Scientist: The target is the extradiol ring-cleavage dioxygenase LigAB LigA subunit domain-containing protein from Pseudomonadota, and the binder is a nanobody. Both are numbered sequentially along the chains shown.
Target sequence: MAVGAKRYQELVYLCDSAMREHYIARARAAEDPTDASISELSAAEIALIDCQDYDLFQKRLMQWGLSENELSVLRLQAIESGGGSLEEVVRFHEIRD
Starting nanobody sequence: QVQLVETGGGSVQAGDSLTLSCAASERLDSFDYLGWYRQVPGKEREPVAALRYSTGRTNYADSVEGRFTISRDNAKNTMYLRMSSLKPEDTAVYYCAAIRRLPSGRYYQYWGQGTQVTVSS

Colleague: Every structure and every effect we discuss is computed, a model's prediction that no experiment has tested.

Scientist: First variant: isoleucine 99 to alanine, in the nanobody's third binding loop, CDR3. Ile99 packs against the target's Ala43 and Ile46. Before I put this mutation on the order sheet, tell me: does it hurt binding to the target?

Colleague: No, it is predicted to help, by a plain margin, so it becomes the current lead. Ala99 only grazes Ala43. Nearby, the binder's Trp111 gains a hydrogen bond to the target's Ser39, while Gln109 no longer packs there. My inference is that a smaller side chain lets the neighbouring residues settle better.

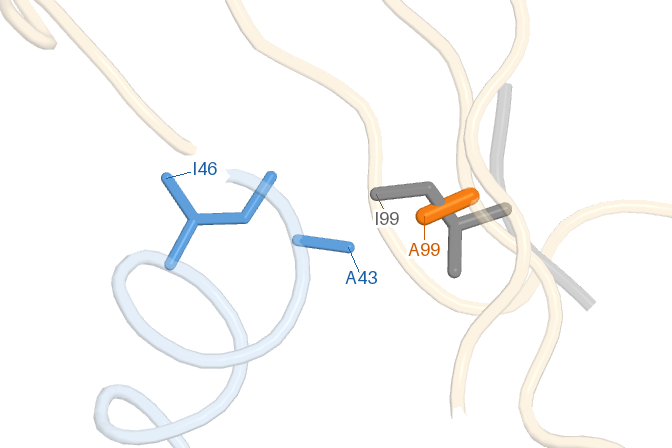
Isoleucine 99 to alanine, with the old side chain gray, the new one orange, and the target's Ala43 and Ile46 blue. These views use one predicted model apiece and draw its polar contacts as dashes; the text counts only contacts that most of the models share.

Scientist: Next, two mutations together: tyrosine 33 to phenylalanine in CDR1, and arginine 106 to glycine in CDR3. Tyr33 packs on the target's Ile46, Ala47, Ile49 and Asp50, and hydrogen-bonds to Asp50. Arg106 forms a salt bridge with Glu40, though it also sits near Arg28, a like charge. Should this pair be considered a gain-of-binding variant?

Colleague: No, it is predicted to lose binding, by a large margin, and the current lead stays. The model finds no placement it trusts, so there are no new contacts to read. Phenylalanine lacks tyrosine's hydroxyl and glycine has no charge to offer Glu40. Either loss could matter, and the pair can't say which does.

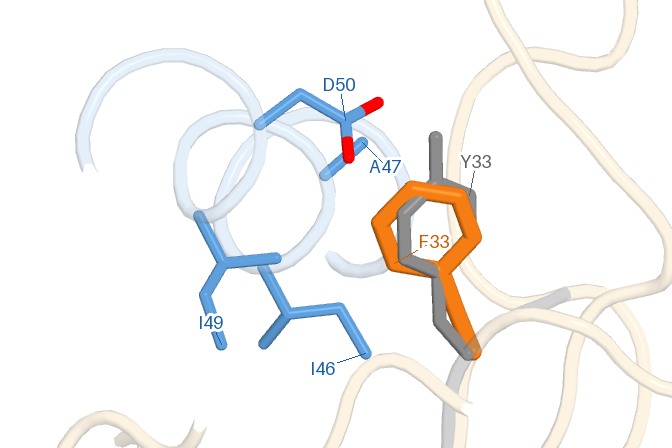
Tyrosine 33 to phenylalanine, laid onto the earlier design's pose, with the target's Ile46, Ala47, Ile49 and Asp50.

Scientist: Another pair: threonine 55 to serine in CDR2 and glutamine 109 to phenylalanine in CDR3. Thr55 hydrogen-bonds to the target's Asp53, and Gln109 packs on Ala43. In a hypothetical where the current lead acquires both, which direction would binding move?

Colleague: Downward, most likely, and far down in the prediction. The lead is unchanged. Again the modelled complex never settles into a dependable arrangement. Serine keeps threonine's hydroxyl, whereas phenylalanine swaps a polar side chain for a bulky aromatic one, so I'd suspect position 109. This variant alone doesn't prove it.

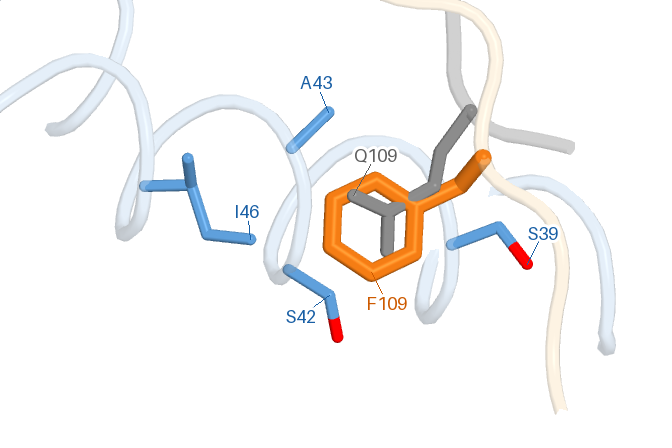
Glutamine 109 to phenylalanine, with the target's Ser39, Ser42, Ala43 and Ile46.

Scientist: Then keep threonine 55 to serine, but pair it with glutamine 109 to leucine. The old contacts are the same: Thr55 with Asp53, Gln109 with Ala43. Does this pair strengthen the binding of the binder to the target?

Colleague: Yes, binding is predicted to be plainly stronger, and both mutations carry forward into a new lead. Ser55 still hydrogen-bonds to Asp53, and Leu109 packs on Ser42 and Ala43. Elsewhere on the binder, Tyr37 gains a hydrogen bond to Glu45, Asn59 packs on Gln52 and Arg101 packs on Leu14, while Ala50 gives up Ile46. Leucine probably suits this patch because it is greasy yet smaller than phenylalanine. How the gain divides between the two mutations is unknown, but with Ser55 in both variants, the contrast between them comes from residue 109.

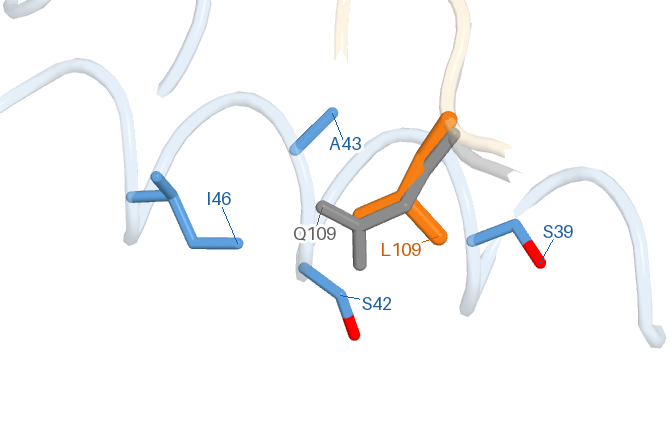
Glutamine 109 to leucine, with the target's Ser39, Ser42, Ala43 and Ile46.

Scientist: Now asparagine 59 to phenylalanine, in CDR2. Asn59 packs on the target's Ile49 and Gln52 and hydrogen-bonds to Gln52. Before I put it on the order sheet, does it hurt binding?

Colleague: Yes, predicted binding suffers badly, and the lead stays as it was. The model offers no reliable pose. A likely reason is size: phenylalanine is much bulkier than asparagine at a spot already in contact with the target.

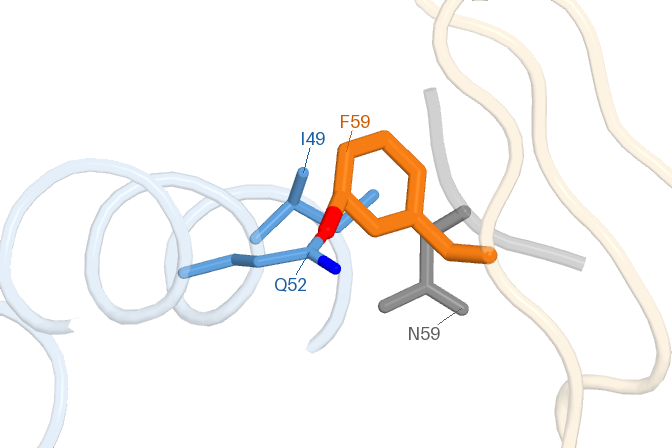
Asparagine 59 to phenylalanine, with the target's Ile49 and Gln52.

Scientist: What about serine 55 to glutamate? In the current lead, Ser55 hydrogen-bonds to the target's Asp53. Should this be considered a gain-of-binding variant?

Colleague: No, it is predicted to lose binding, plainly though not drastically, so Ser55 remains. Glu55 finds a new partner, a salt bridge with the target's Arg7, but the hydrogen bond to Asp53 is gone, and the binder's Asn59 stops packing on Gln52. Placing a negative charge near Asp53, also negative, may cost more than Arg7 repays.

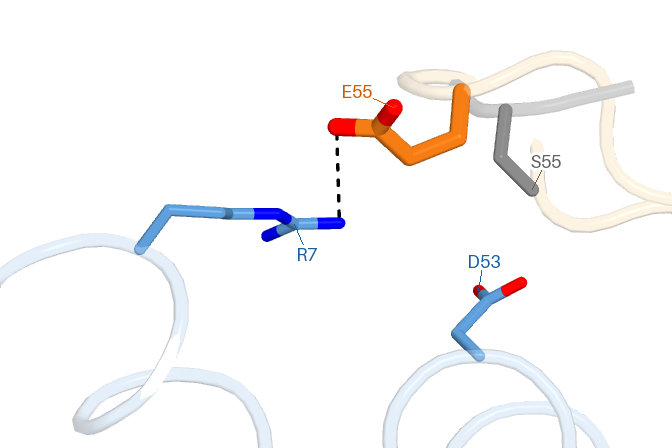
Serine 55 to glutamate, with the target's Arg7 and Asp53.

Scientist: Threonine 58 to glutamate, also in CDR2. Thr58 makes only glancing contact with the target's Ile49 and Gln52. If the current lead acquired this mutation, which direction would binding move?

Colleague: Probably nowhere; the prediction stays flat, and the mutation isn't carried forward. Glu58 touches the same two residues just as lightly. The binder's Tyr107 picks up a hydrogen bond to the backbone of Ala18, with no visible benefit. A side chain with so little contact probably has little to gain or lose.

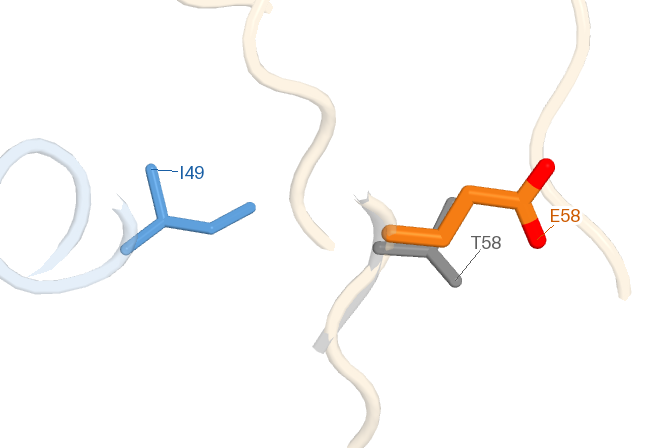
Threonine 58 to glutamate, with the target's Ile49.

Scientist: Glycine 105 to proline, in CDR3. Gly105 merely brushes the target's Glu21. Does the mutation strengthen binding?

Colleague: No, predicted binding gets much weaker, and the lead keeps its glycine. The model can't place this variant with any confidence. The contact being lost is too small to explain that. Proline is far stiffer than glycine, so the loop itself may be disturbed.

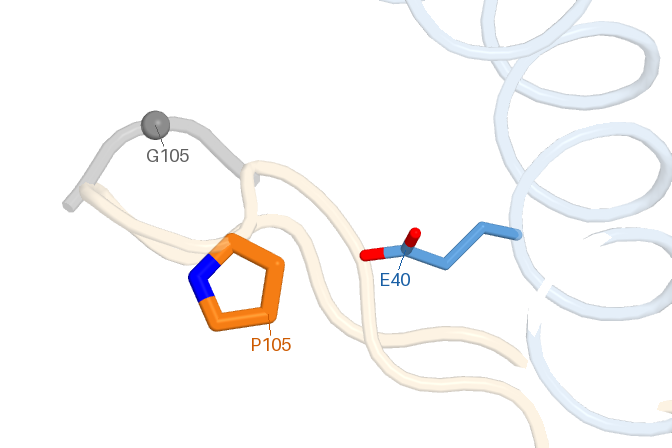
Glycine 105 to proline, laid onto the earlier design's pose, with the target's Glu40.

Scientist: A pair again: tyrosine 33 to methionine and arginine 57 to valine. Tyr33 has the contacts we covered, including the hydrogen bond to Asp50. Arg57, in CDR2, packs on the target's Ile49, Gln52, Asp53 and Leu56 and forms a salt bridge with Asp53. Does this pair hurt binding?

Colleague: Yes, by a large predicted margin, and neither mutation is kept. No trustworthy pose emerges. Methionine and valine are both nonpolar, so neither can replace the polar contacts to Asp50 and Asp53. Which loss counts more is unresolved.

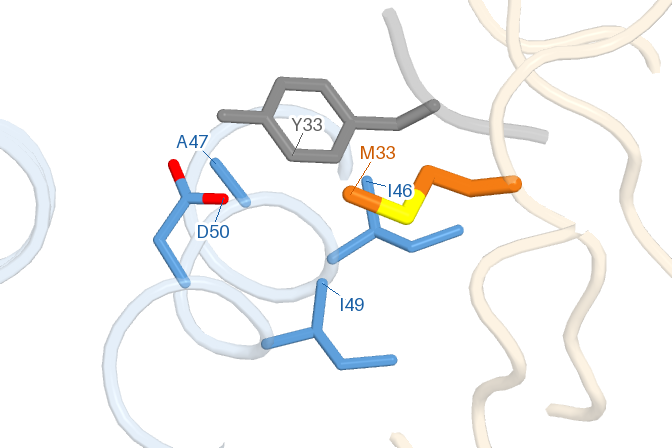
Tyrosine 33 to methionine, with the target's Ile46, Ala47, Ile49 and Asp50.

Scientist: Arginine 57 to leucine, then, together with arginine 101 to threonine in CDR3. Arg57 is as just described. Arg101 hydrogen-bonds to the target's Tyr13 and Ser17 and packs on Leu14. Is this a gain-of-binding variant?

Colleague: No, it is predicted to lose binding, plainly, so both arginines stay. Leu57 still packs on Ile49, Gln52 and Asp53 but has no charge for the salt bridge. Thr101 keeps no lasting contact with the target, perhaps because it is too short. The two effects can't be separated here.

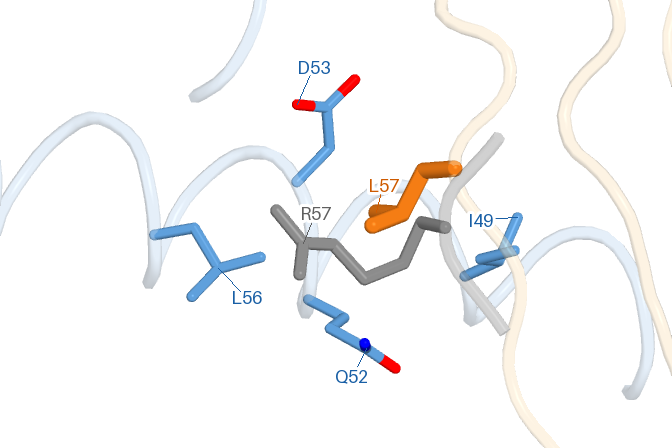
Arginine 57 to leucine, with the target's Ile49, Gln52, Asp53 and Leu56.

Scientist: Arginine 101 to phenylalanine by itself, losing that same arginine's contacts with Tyr13, Leu14 and Ser17. Which direction would binding move?

Colleague: Downward, most likely, and a long way in the prediction. The lead holds. The model gives no dependable pose. Phenylalanine is large enough to touch the target, but its side chain can't hydrogen-bond as arginine's does, which is the probable weakness.

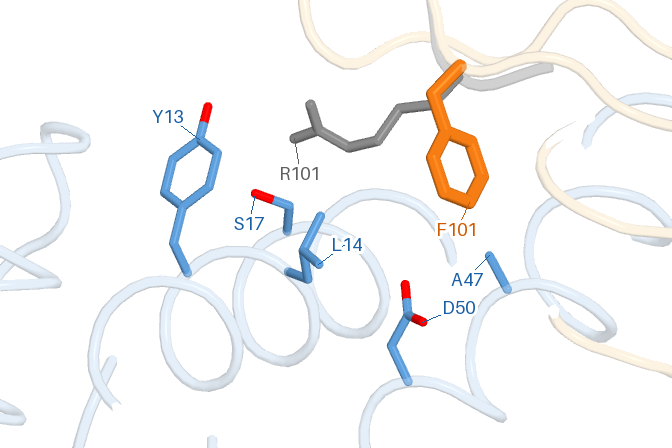
Arginine 101 to phenylalanine, laid onto the earlier design's pose, with the target's Tyr13, Leu14, Ser17, Ala47 and Asp50.

Scientist: Serine 104 to tyrosine, in CDR3. Ser104 has no lasting contact with the target. Does tyrosine strengthen binding?

Colleague: No, predicted binding stays about the same, and the lead is unchanged. Tyr104 only skims the target's Tyr13 and Glu21. The binder's Tyr107 gains a hydrogen bond to the backbone of Ala18, while Arg101 loses its hydrogen bond to Ser17. Those changes may offset each other.

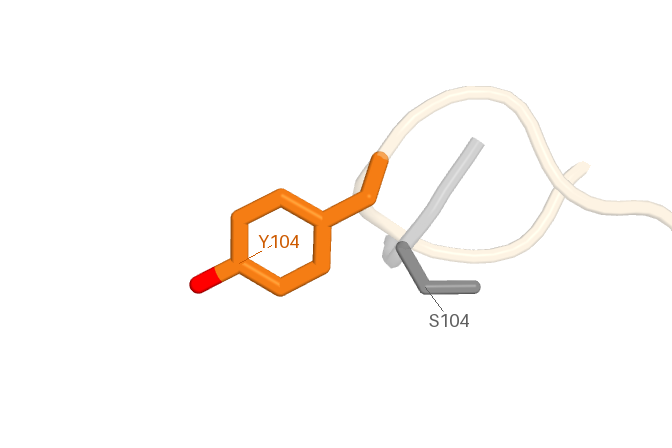
Serine 104 to tyrosine, with no target residue close enough to be drawn.

Scientist: Leucine 51 to phenylalanine, in CDR2. Leu51 just grazes the target's Ile49. Does it hurt binding?

Colleague: Yes, severely in the prediction, so Leu51 stays. The modelled complex has no confident arrangement. So slight a contact doesn't account for the drop; phenylalanine's extra bulk may disturb the loop's surroundings.

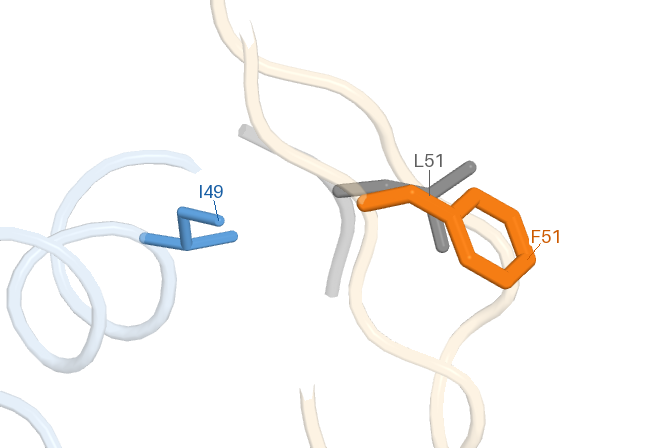
Leucine 51 to phenylalanine, with the target's Ile49.

Scientist: Arginine 57 to lysine keeps the positive charge. The arginine packs on Ile49, Gln52, Asp53 and Leu56, with its salt bridge to Asp53. Should lysine count as a gain-of-binding variant?

Colleague: No, it is predicted to lose binding, and heavily. Arg57 remains in the lead. Lys57 still packs on Ile49, Gln52 and Asp53, but the salt bridge and the Leu56 contact are missing, and the binder's Arg101 no longer packs on Leu14. The contacts don't fully explain so large a fall.

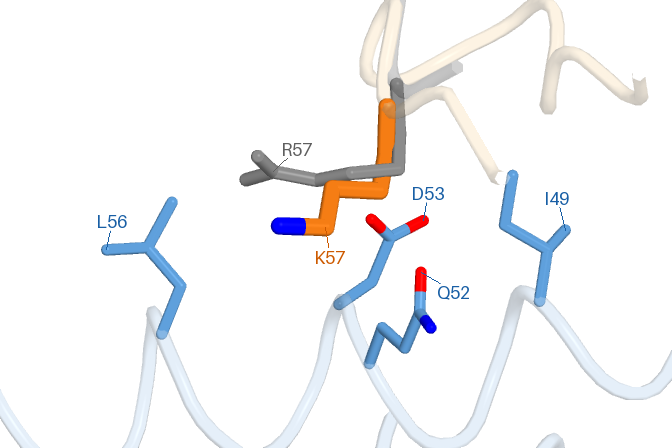
Arginine 57 to lysine, with the target's Ile49, Gln52, Asp53 and Leu56.

Scientist: And arginine 57 to serine, giving up the same packing and salt bridge for a much smaller side chain? Which direction would binding move?

Colleague: Upward, most likely: a plain predicted gain, and Ser57 joins the current lead. It hydrogen-bonds to Asp53, and the backbone of the binder's Thr58 gains a hydrogen bond to Gln52. In exchange, Asn59 loses its contacts with Gln52, and Arg101 its packing on Leu14. Perhaps a short hydroxyl side chain can satisfy Asp53 without a large one having to fit, though the contacts alone wouldn't have foretold a gain.

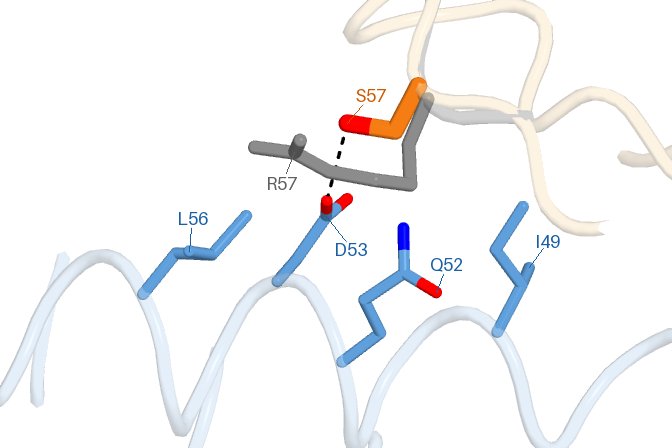
Arginine 57 to serine, with the target's Ile49, Gln52, Asp53 and Leu56.

Scientist: Arginine 101 to isoleucine, on that new lead, where Arg101 hydrogen-bonds to the target's Ser17. Does it strengthen binding?

Colleague: No, predicted binding gets much weaker, and Arg101 stays. Ile101 only grazes Leu14. Asn59 regains a hydrogen bond to Gln52, but that doesn't rescue the variant. Like phenylalanine, isoleucine has a nonpolar side chain that can't hydrogen-bond to Ser17.

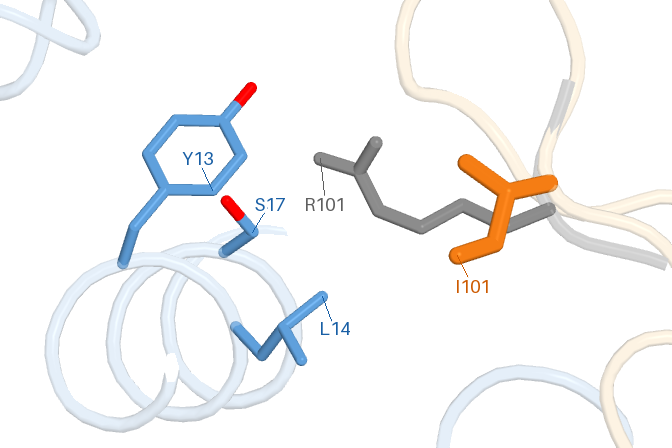
Arginine 101 to isoleucine, with the target's Tyr13, Leu14 and Ser17.

Scientist: So which sequence stands as the overall best?

Colleague: The lead carrying alanine 99, serine 55, leucine 109 and serine 57. It is predicted to bind far better than the starting design, with a confidently modelled interface.
Final nanobody sequence: QVQLVETGGGSVQAGDSLTLSCAASERLDSFDYLGWYRQVPGKEREPVAALRYSSGSTNYADSVEGRFTISRDNAKNTMYLRMSSLKPEDTAVYYCAAARRLPSGRYYLYWGQGTQVTVSS

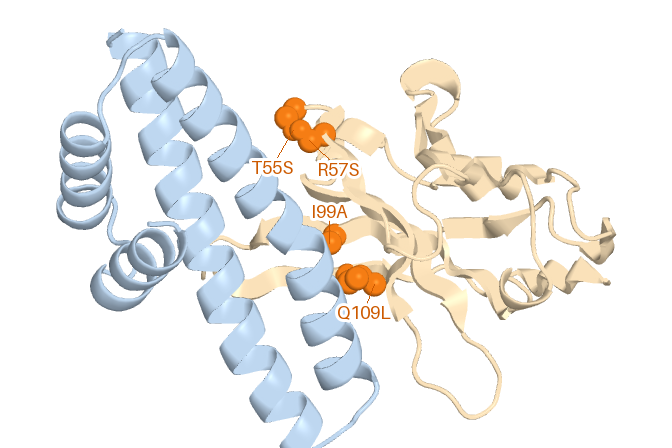
The whole final complex, target pale blue and binder pale orange, with the side chains that differ from the start as orange spheres.

Scientist: What does this target want from a binder?

Colleague: It presents a helical surface, greasy around Ala43, Ile46, Ala47 and Ile49, with acidic residues at Glu40, Asp50 and Asp53. The predictions favor matching both features.

At the center, keep tyrosine at 33, which combines packing with a hydrogen bond to Asp50; both variants that replaced it lost, though each carried a second mutation. Arg52 adds a salt bridge to Asp50, and Tyr107 packs across Ala43, Ala44 and Ala47. Arg106 pairs with Glu40, but its importance was never isolated.

Near Asp53, the predictions favor small hydroxyl side chains: serine at 55 and 57. Avoid glutamate at 55 and lysine at 57. Leucine and valine at 57 appeared only in losing pairs, so their own effects are less certain.

Around Ser42 and Ala43, a medium-sized greasy residue suits 109, and alanine suits 99. Phenylalanine looks wrong at 109, as it does at 51 and 59. At 101, keep arginine for its polar reach toward Ser17; phenylalanine and isoleucine each failed there alone. Leave glycine at 105 rather than proline. Positions 58 and 104 look tolerant, so changes there promise little.